# A minibinder for a ubiquitin-like domain-containing protein

The target was a ubiquitin-like domain-containing protein from *Sphaerosporella brunnea*.

Target sequence: MGKNQRSTPPDGADIVVVITAHGLIDPMTIRVPAGETLQWLCYLLAHEFGIVSDHIVFIDEEGNSLPPMNHRVANLCYHGLQYQQFPRGWGYRFEAVIDE

Starting design: SARREFYRRRLRRVEVTQVRGGIEYTISLRQLSDPDVDPDDAIVEVRTSTRRVGESGAQIVTQRVNGRRAIDLFFAFLRAVRAQ

Predicted structure:
Amino acid sequence: MGKNQRSTPPDGADIVVVITAHGLIDPMTIRVPAGETLQWLCYLLAHEFGIVSDHIVFIDEEGNSLPPMNHRVANLCYHGLQYQQFPRGWGYRFEAVIDE
Amino acid sequence: SARREFYRRRLRRVEVTQVRGGIEYTISLRQLSDPDVDPDDAIVEVRTSTRRVGESGAQIVTQRVNGRRAIDLFFAFLRAVRAQ
């Protein structure tokens, strides 16, 4: 059986991020251009919830830390996350936790 | 900072969707002006929508504002959704 699904984003494709948080943030679906970084997402969340961005940590569904904040969201497939389809487009799902 | 960093990345486009209480809330920004324009001079399309999950109809509001106003509207919308 050959592969029926995409494993990496097409060049230039918008990326969907589904971010959940344990107890602090309702799940959010965010669609961004291909060049956006984890740092930009971190700043958006910090501003939305009135918290210090240094306290936000992104983890995958298995509890592992995501790559450093300067990495592009589009490249998360090279760091163990599955590029998959969501209602608003293709991208990744991971968690944000507040390290207080 | 997060507001300042958001401006630095030139408001190209972003969409945020949240589902709360059976209603899908969406806000999107799309810069219509050249990407090198100062945020105060940028033309940004702000679109908000609400749709009851499972139904086809949506209420949509579209407006064009400068970059500073767009950011204010974006976060005000998200705050309003969170307050539901």

The 84-residue binder laid its first strand alongside a target strand, with Glu15 and Thr17 making backbone hydrogen bonds to the target's Arg31 and Thr29. Its first helix rested against the target's Trp40 and Tyr43, and its second against Leu44, His47, Glu48 and Phe49. Salt bridges surrounded these contacts.

All structures and binding outcomes here came from computation, not measurement. Each trial made one or more swaps in the running best, initially the starting design.

## Trial 1: Val14 to Ile

With isoleucine in place of Val14, predicted binding suffered. This first-strand valine had touched the target's Trp40, and the larger isoleucine also reached Ile30 and Val32. The added contacts did not explain the loss, and the swap was dropped.

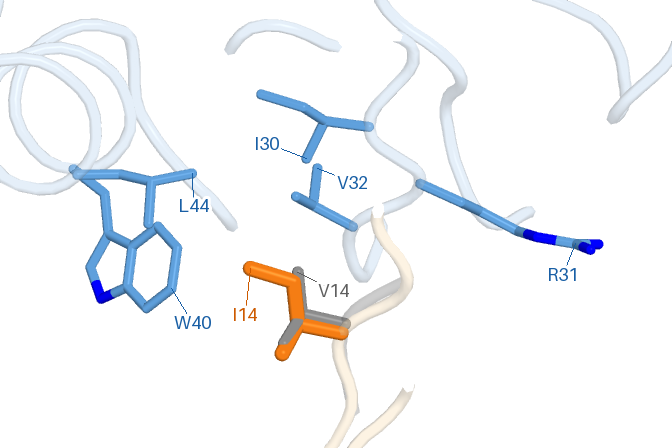
Isoleucine in place of Val14 near the target's Ile30, Val32 and Trp40, with the old side chain gray, the new one orange and target residues blue. Dashes in these pictures mark polar contacts in a single prediction; the discussion ignores those that don't recur across predictions.

## Trial 2: Val14 to Ile, Gln18 to Met

According to the prediction, isoleucine in place of Val14 and methionine in place of Gln18 made the binder far worse at holding the target. Ile14 met the target's Leu44 instead of Trp40, while Met18, along the same strand, kept glutamine's contact with Met28. The shift suggested altered seating, and the pair was discarded.

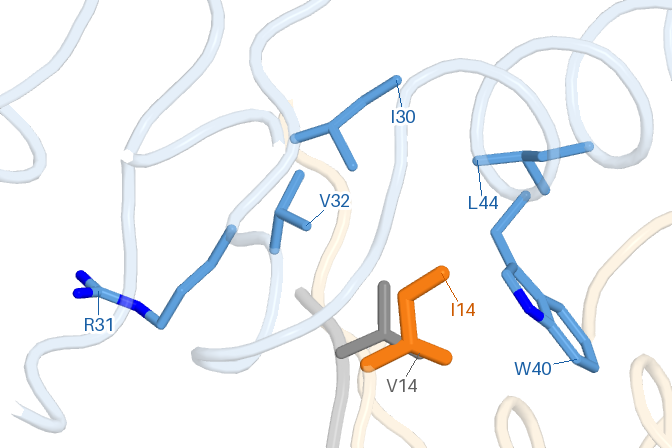
Isoleucine in place of Val14, with the target's Ile30, Trp40 and Leu44.

## Trial 3: Glu5 to Gln, Val16 to Gln

The result of glutamine in place of both Glu5 and Val16 was much poorer predicted binding, with no reliable placement on the target. Glu5, in the first helix, had touched the target's Tyr43, and Val16 its Ile30. A polar amide probably suited that oily strand contact badly, though neither swap was tested alone.

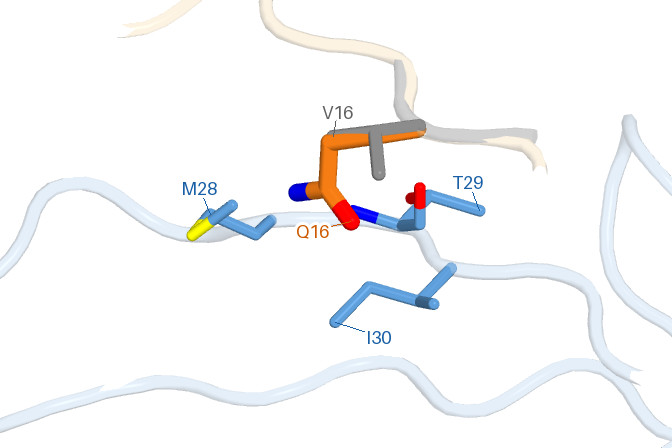
Glutamine in place of Val16, overlaid on the earlier pose beside the target's Met28, Thr29 and Ile30.

## Trial 4: Arg9 to Met, Glu24 to Phe

Computed binding changed little with methionine in place of Arg9 and phenylalanine in place of Glu24. Met9 preserved the first helix's contact with the target's Trp40 but gave up the salt bridge to Glu36. The binder's second-strand Glu24 had only grazed the target's Arg88, and phenylalanine found no lasting partner. The starting design stayed the running best.

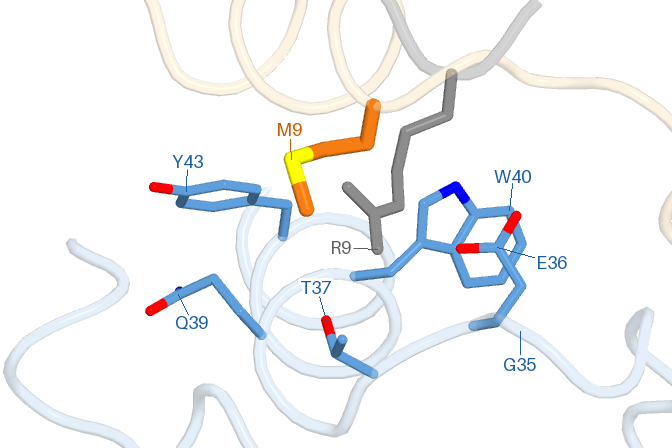
Methionine in place of Arg9, near the target's Glu36 and Trp40.

## Trial 5: Glu15 to Pro

The variant with proline in place of Glu15 showed a large loss of predicted affinity, and its position on the target was uncertain. Glu15 had paired its backbone with the target's Arg31 and formed salt bridges to Arg31 and Arg88. Proline lacks both the charge and the backbone NH, so it probably undermined both interactions.

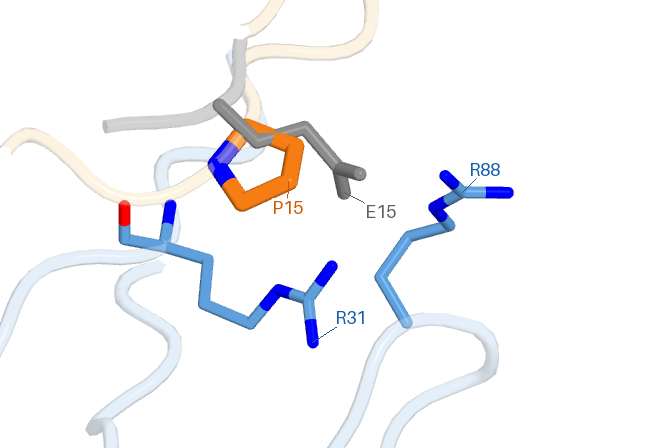
Proline in place of Glu15, overlaid on the earlier pose beside the target's Arg31 and Arg88.

## Trial 6: Arg20 to Tyr, Arg82 to Ile

With tyrosine in place of Arg20 and isoleucine in place of Arg82, modelled binding suffered badly. On the first strand, Tyr20 lost the salt bridge to the target's Asp26. On the second helix, Ile82 still touched the target's Glu48 but lost the salt bridge, the hydrogen bond to its backbone and the contact with Phe49. Removing both positive charges from acidic partners plausibly explained the decline.

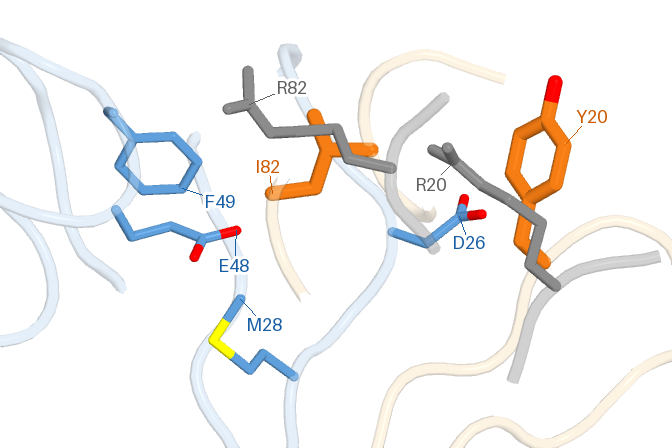
Isoleucine in place of Arg82 and tyrosine in place of Arg20, with the target's Asp26, Glu48 and Phe49.

## Trial 7: Arg10 to Leu, Val14 to Ile

Leucine in place of Arg10, with isoleucine in place of Val14, was predicted to make the binder better at holding the target. Arg10, in the first helix, had lacked a steady partner. Leucine brushed the target's Trp40 and Leu44, and Ile14 lay against both. Since Ile14 alone had fared worse, Leu10 made the difference in this pairing, perhaps by completing a hydrophobic patch. Both swaps entered the running best.

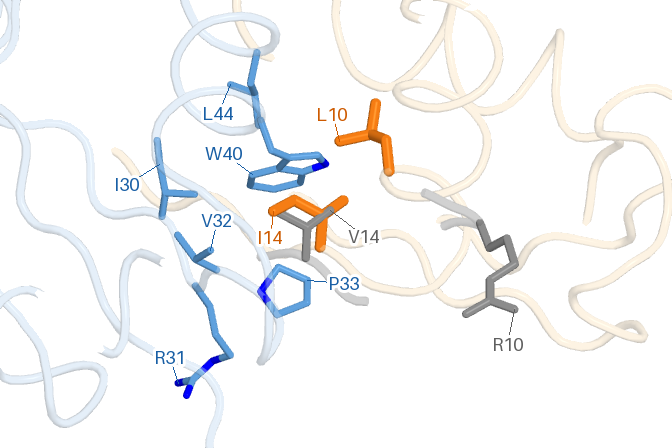
Isoleucine in place of Val14 and leucine in place of Arg10, near the target's Trp40 and Leu44.

## Trial 8: Arg9 to Met, Glu24 to Asp

Methionine in place of Arg9 and aspartate in place of Glu24 gave poorer predicted binding. Met9 again kept the target's Trp40 and lost Glu36. The binder's Glu24 now had a salt bridge to the target's Arg88, which the shorter aspartate failed to maintain. Losing both bridges may have cost more than the changes in trial 4.

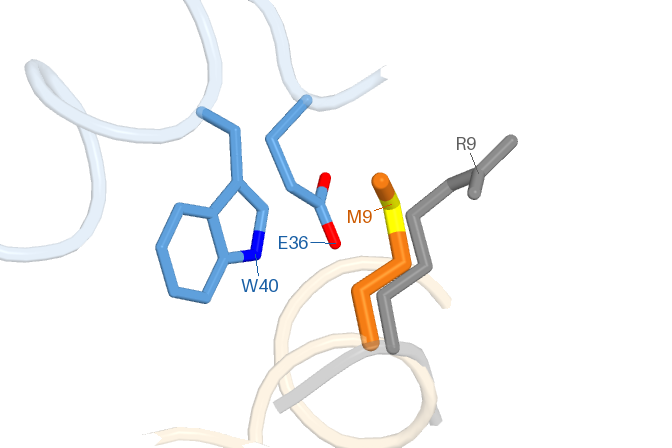
Methionine in place of Arg9, beside the target's Glu36 and Trp40.

## Trial 9: Gln18 to Met

The computed change in binding for methionine in place of Gln18 was negligible. Glutamine had skimmed the target's Leu24, Pro27 and Met28, whereas methionine settled against Met28. The swap was not kept, but its contrast with trial 2 suggested that its effect depended on the surrounding design.

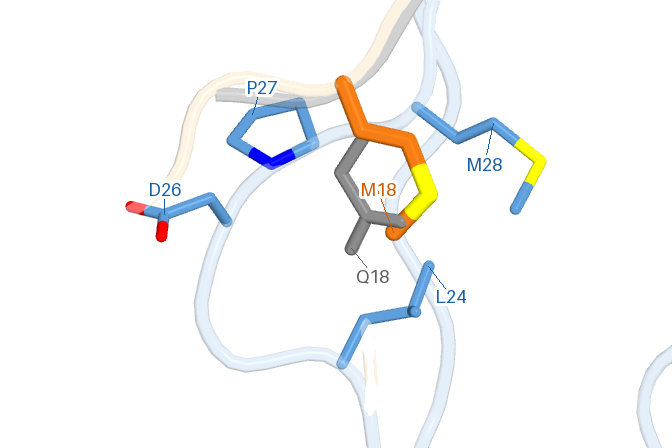
Methionine in place of Gln18, near the target's Leu24, Pro27 and Met28.

## Trial 10: Phe6 to Tyr

The variant with tyrosine in place of Phe6 roughly matched the running best in predicted affinity. This first-helix ring still lay against the target's Trp40, Tyr43 and Leu44, and added hydrogen bonds to Trp40 and His47. However, the binder's Tyr7 lost its hold on His47, and Glu24 its bridge to the target's Arg88. Gains and losses may have cancelled, and phenylalanine stayed.

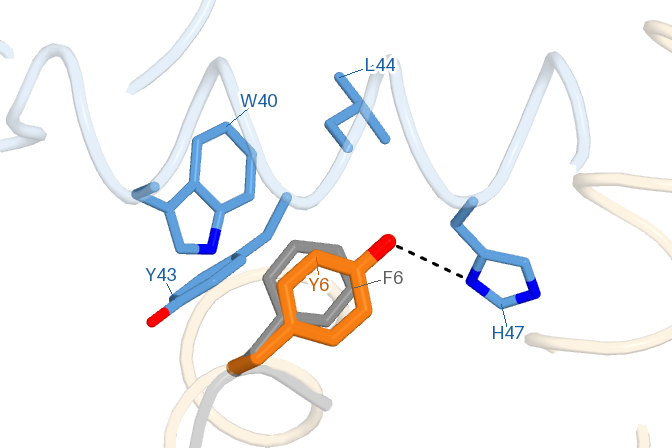
Tyrosine in place of Phe6, among the target's Trp40, Tyr43, Leu44 and His47.

## Trial 11: Phe6 to Val

With valine in place of Phe6, predicted binding weakened. Of the ring's partners on the target, valine retained Tyr43 but lost Trp40 and Leu44. Together with the tyrosine result, this suggested that the position needed a side chain large enough to span the helix surface.

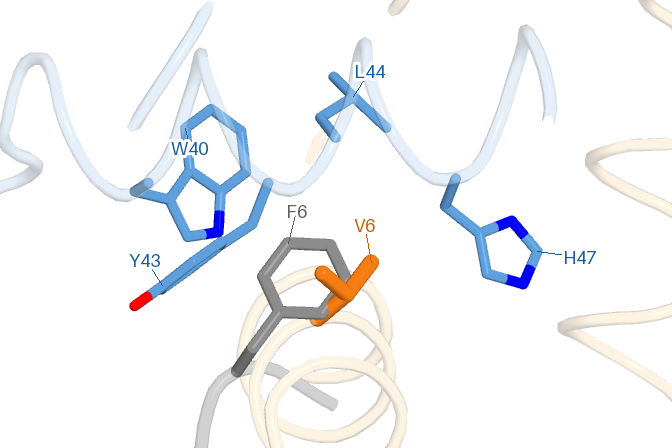
Valine in place of Phe6, with the target's Trp40, Tyr43 and Leu44.

## Trial 12: Arg82 to Lys

According to the prediction, lysine in place of Arg82 loosened the binder's hold. Lysine kept the salt bridge to the target's Glu48 but lost the hydrogen bond to its backbone and the contacts with Leu24 and Phe49. Charge alone was apparently insufficient, as arginine's broad guanidinium group can bond and pack at once.

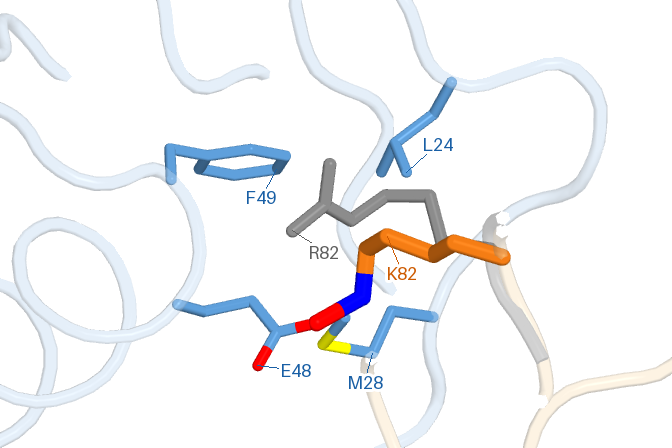
Lysine in place of Arg82, near the target's Leu24, Glu48 and Phe49.

## Trial 13: Val19 to His, Phe75 to Thr

The outcome for histidine in place of Val19 and threonine in place of Phe75 was poorer modelled binding. Either residue at first-strand position 19 only grazed the target's Asp26. On the second helix, Thr75 traded the ring's packing against the target's His47 and Glu48 for a hydrogen bond to His47. The lost surface was the likelier cause, though it was not isolated.

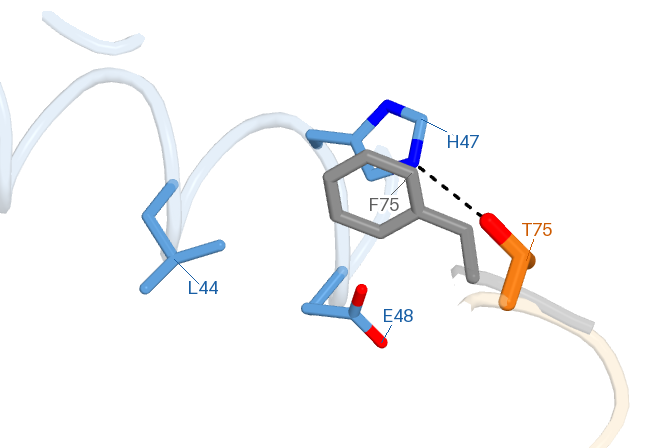
Threonine in place of Phe75, beside the target's Leu44, His47 and Glu48.

## Trial 14: Glu15 to Lys, Arg20 to Gln

Computed binding decreased with lysine in place of Glu15 and glutamine in place of Arg20. Lys15 preserved the backbone pairing but lost the bridges to the target's Arg31 and Arg88, bringing positive charge close to Arg31. Gln20 gave up only faint contacts with the target's Ile25 and Asp26, so the charge reversal seemed the more probable cause.

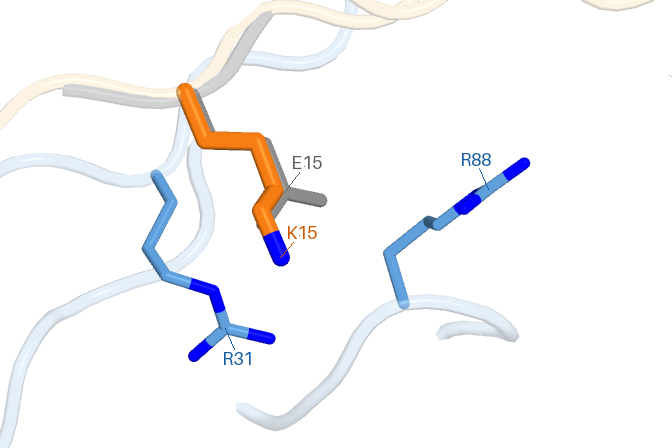
Lysine in place of Glu15, near the target's Arg31 and Arg88.

## Trial 15: Arg69 to Glu

The variant with glutamate in place of Arg69 gained predicted affinity and became the running best. Neither residue at this second-helix position held any steady contact with the target, so direct contacts could not explain the gain. Elsewhere, the binder's Phe6 and Leu10 engaged the target's Trp40 more closely, and Phe6 reached His47. Reducing the arginine-rich binder's positive charge may have helped indirectly.

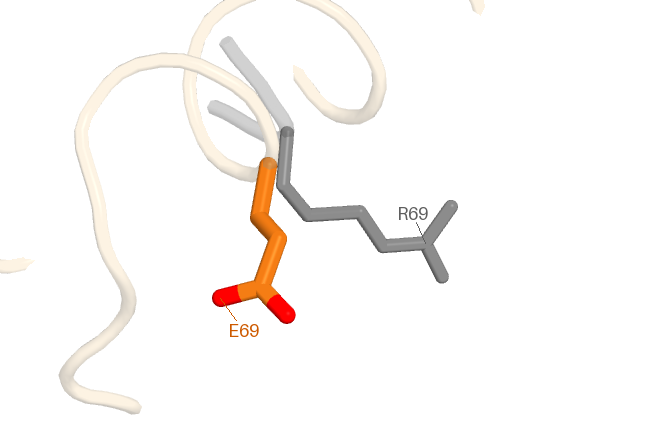
Glutamate in place of Arg69, with no target residue close enough to be drawn.

## Trial 16: Glu15 to Asp, Thr17 to Asn

With aspartate in place of Glu15 and asparagine in place of Thr17, predicted binding suffered. Both retained their backbone pairing, and Asn17 touched the target's Arg88. Asp15 still bridged to Arg88 but lost its side-chain contacts with Arg31. Glutamate's extra reach probably mattered, although asparagine's weaker preference for strands could also have contributed.

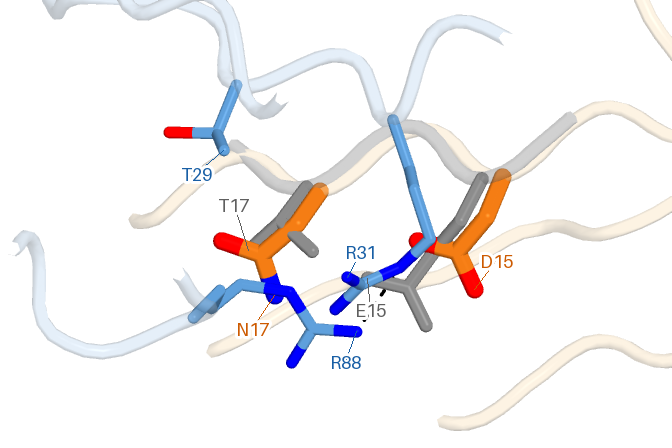
Aspartate in place of Glu15 and asparagine in place of Thr17, with the target's Thr29, Arg31 and Arg88.

## Trial 17: Arg13 to Trp, Val16 to Ser

Tryptophan in place of Arg13 and serine in place of Val16 were predicted to leave the binder far worse at holding the target, with no dependable binding arrangement. On the first strand, Arg13 had bridged to the target's Asp14 and touched Pro33, while Val16 had covered Met28 and Ile30. As in trial 3, a polar residue at position 16 accompanied the collapse, but a second swap again clouded the cause.

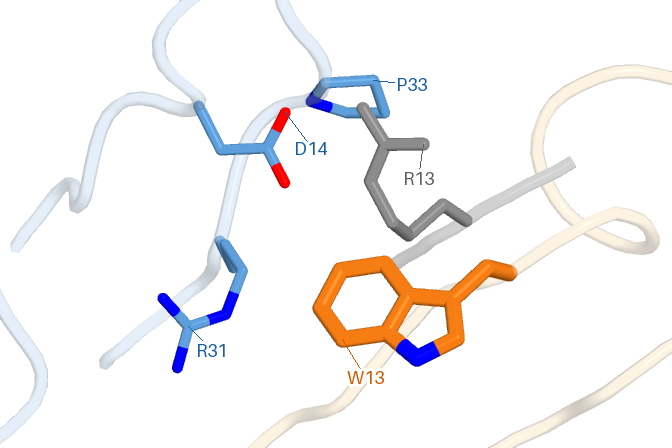
Tryptophan in place of Arg13, overlaid near the target's Asp14, Arg31 and Pro33.

## Trial 18: Arg12 to Lys

Lysine in place of Arg12 gave poorer computed binding. Neither side chain at this first-helix position had a lasting target contact. The binder's Leu10 lost the target's Trp40, and Phe6 lost its hydrogen bond to Trp40 and its contact with His47. The helix may have shifted, for reasons the contacts did not reveal, and arginine stayed.

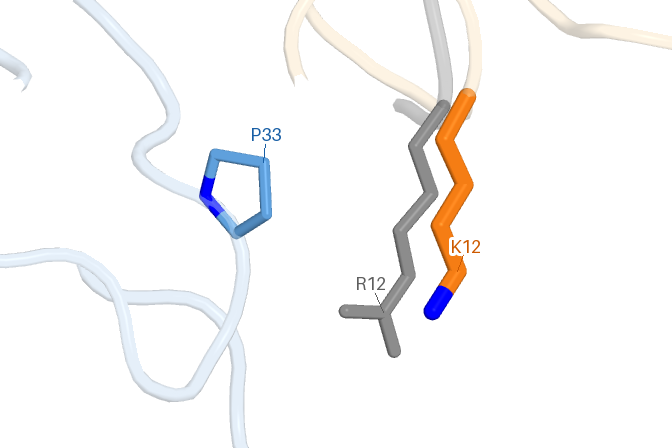
Lysine in place of Arg12, with the target's Pro33.

## The resulting design

The best design overall came from trial 15 and carried leucine in place of Arg10, isoleucine in place of Val14 and glutamate in place of Arg69. Its predicted binding was far better than the starting design's, and its interface was modelled with confidence.

Final design: SARREFYRRLLRRIEVTQVRGGIEYTISLRQLSDPDVDPDDAIVEVRTSTRRVGESGAQIVTQRVNGREAIDLFFAFLRAVRAQ

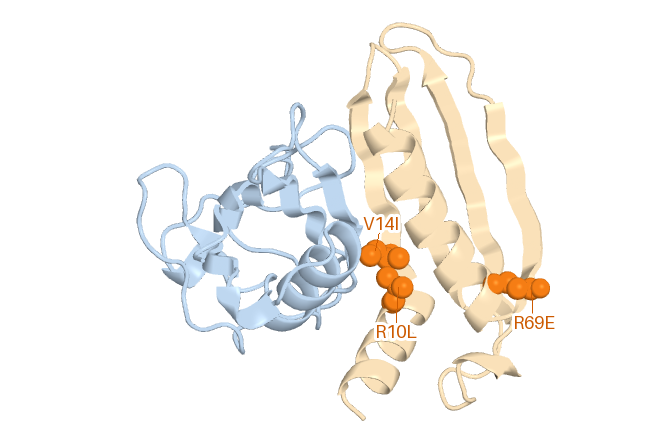
The whole complex, with the target pale blue, the binder pale orange and side chains that differ from the start as orange spheres.

## What the predictions favor

Along the binder's first strand, the predictions favored backbone pairing at positions 15 and 17, glutamate at 15 for the target's Arg31 and Arg88, and nonpolar Val16 over Met28 and Ile30. Against the target's helix, from Trp40 to Glu48, they favored an aromatic ring at binder position 6, Leu10 together with Ile14, and probably Phe75.

At the margins, the favored binder residues were Arg82 for the target's Glu48 and Phe49 and, less certainly, Arg9 and Arg13 for its Glu36 and Asp14. Binder Glu69 and Arg12 were preferred despite lacking steady contacts.

The predictions argued against proline at binder position 15, a small side chain at 6, lysine at 82 and Ile14 without Leu10. Paired swaps also cautioned against lysine or aspartate at 15 and polar residues at 16.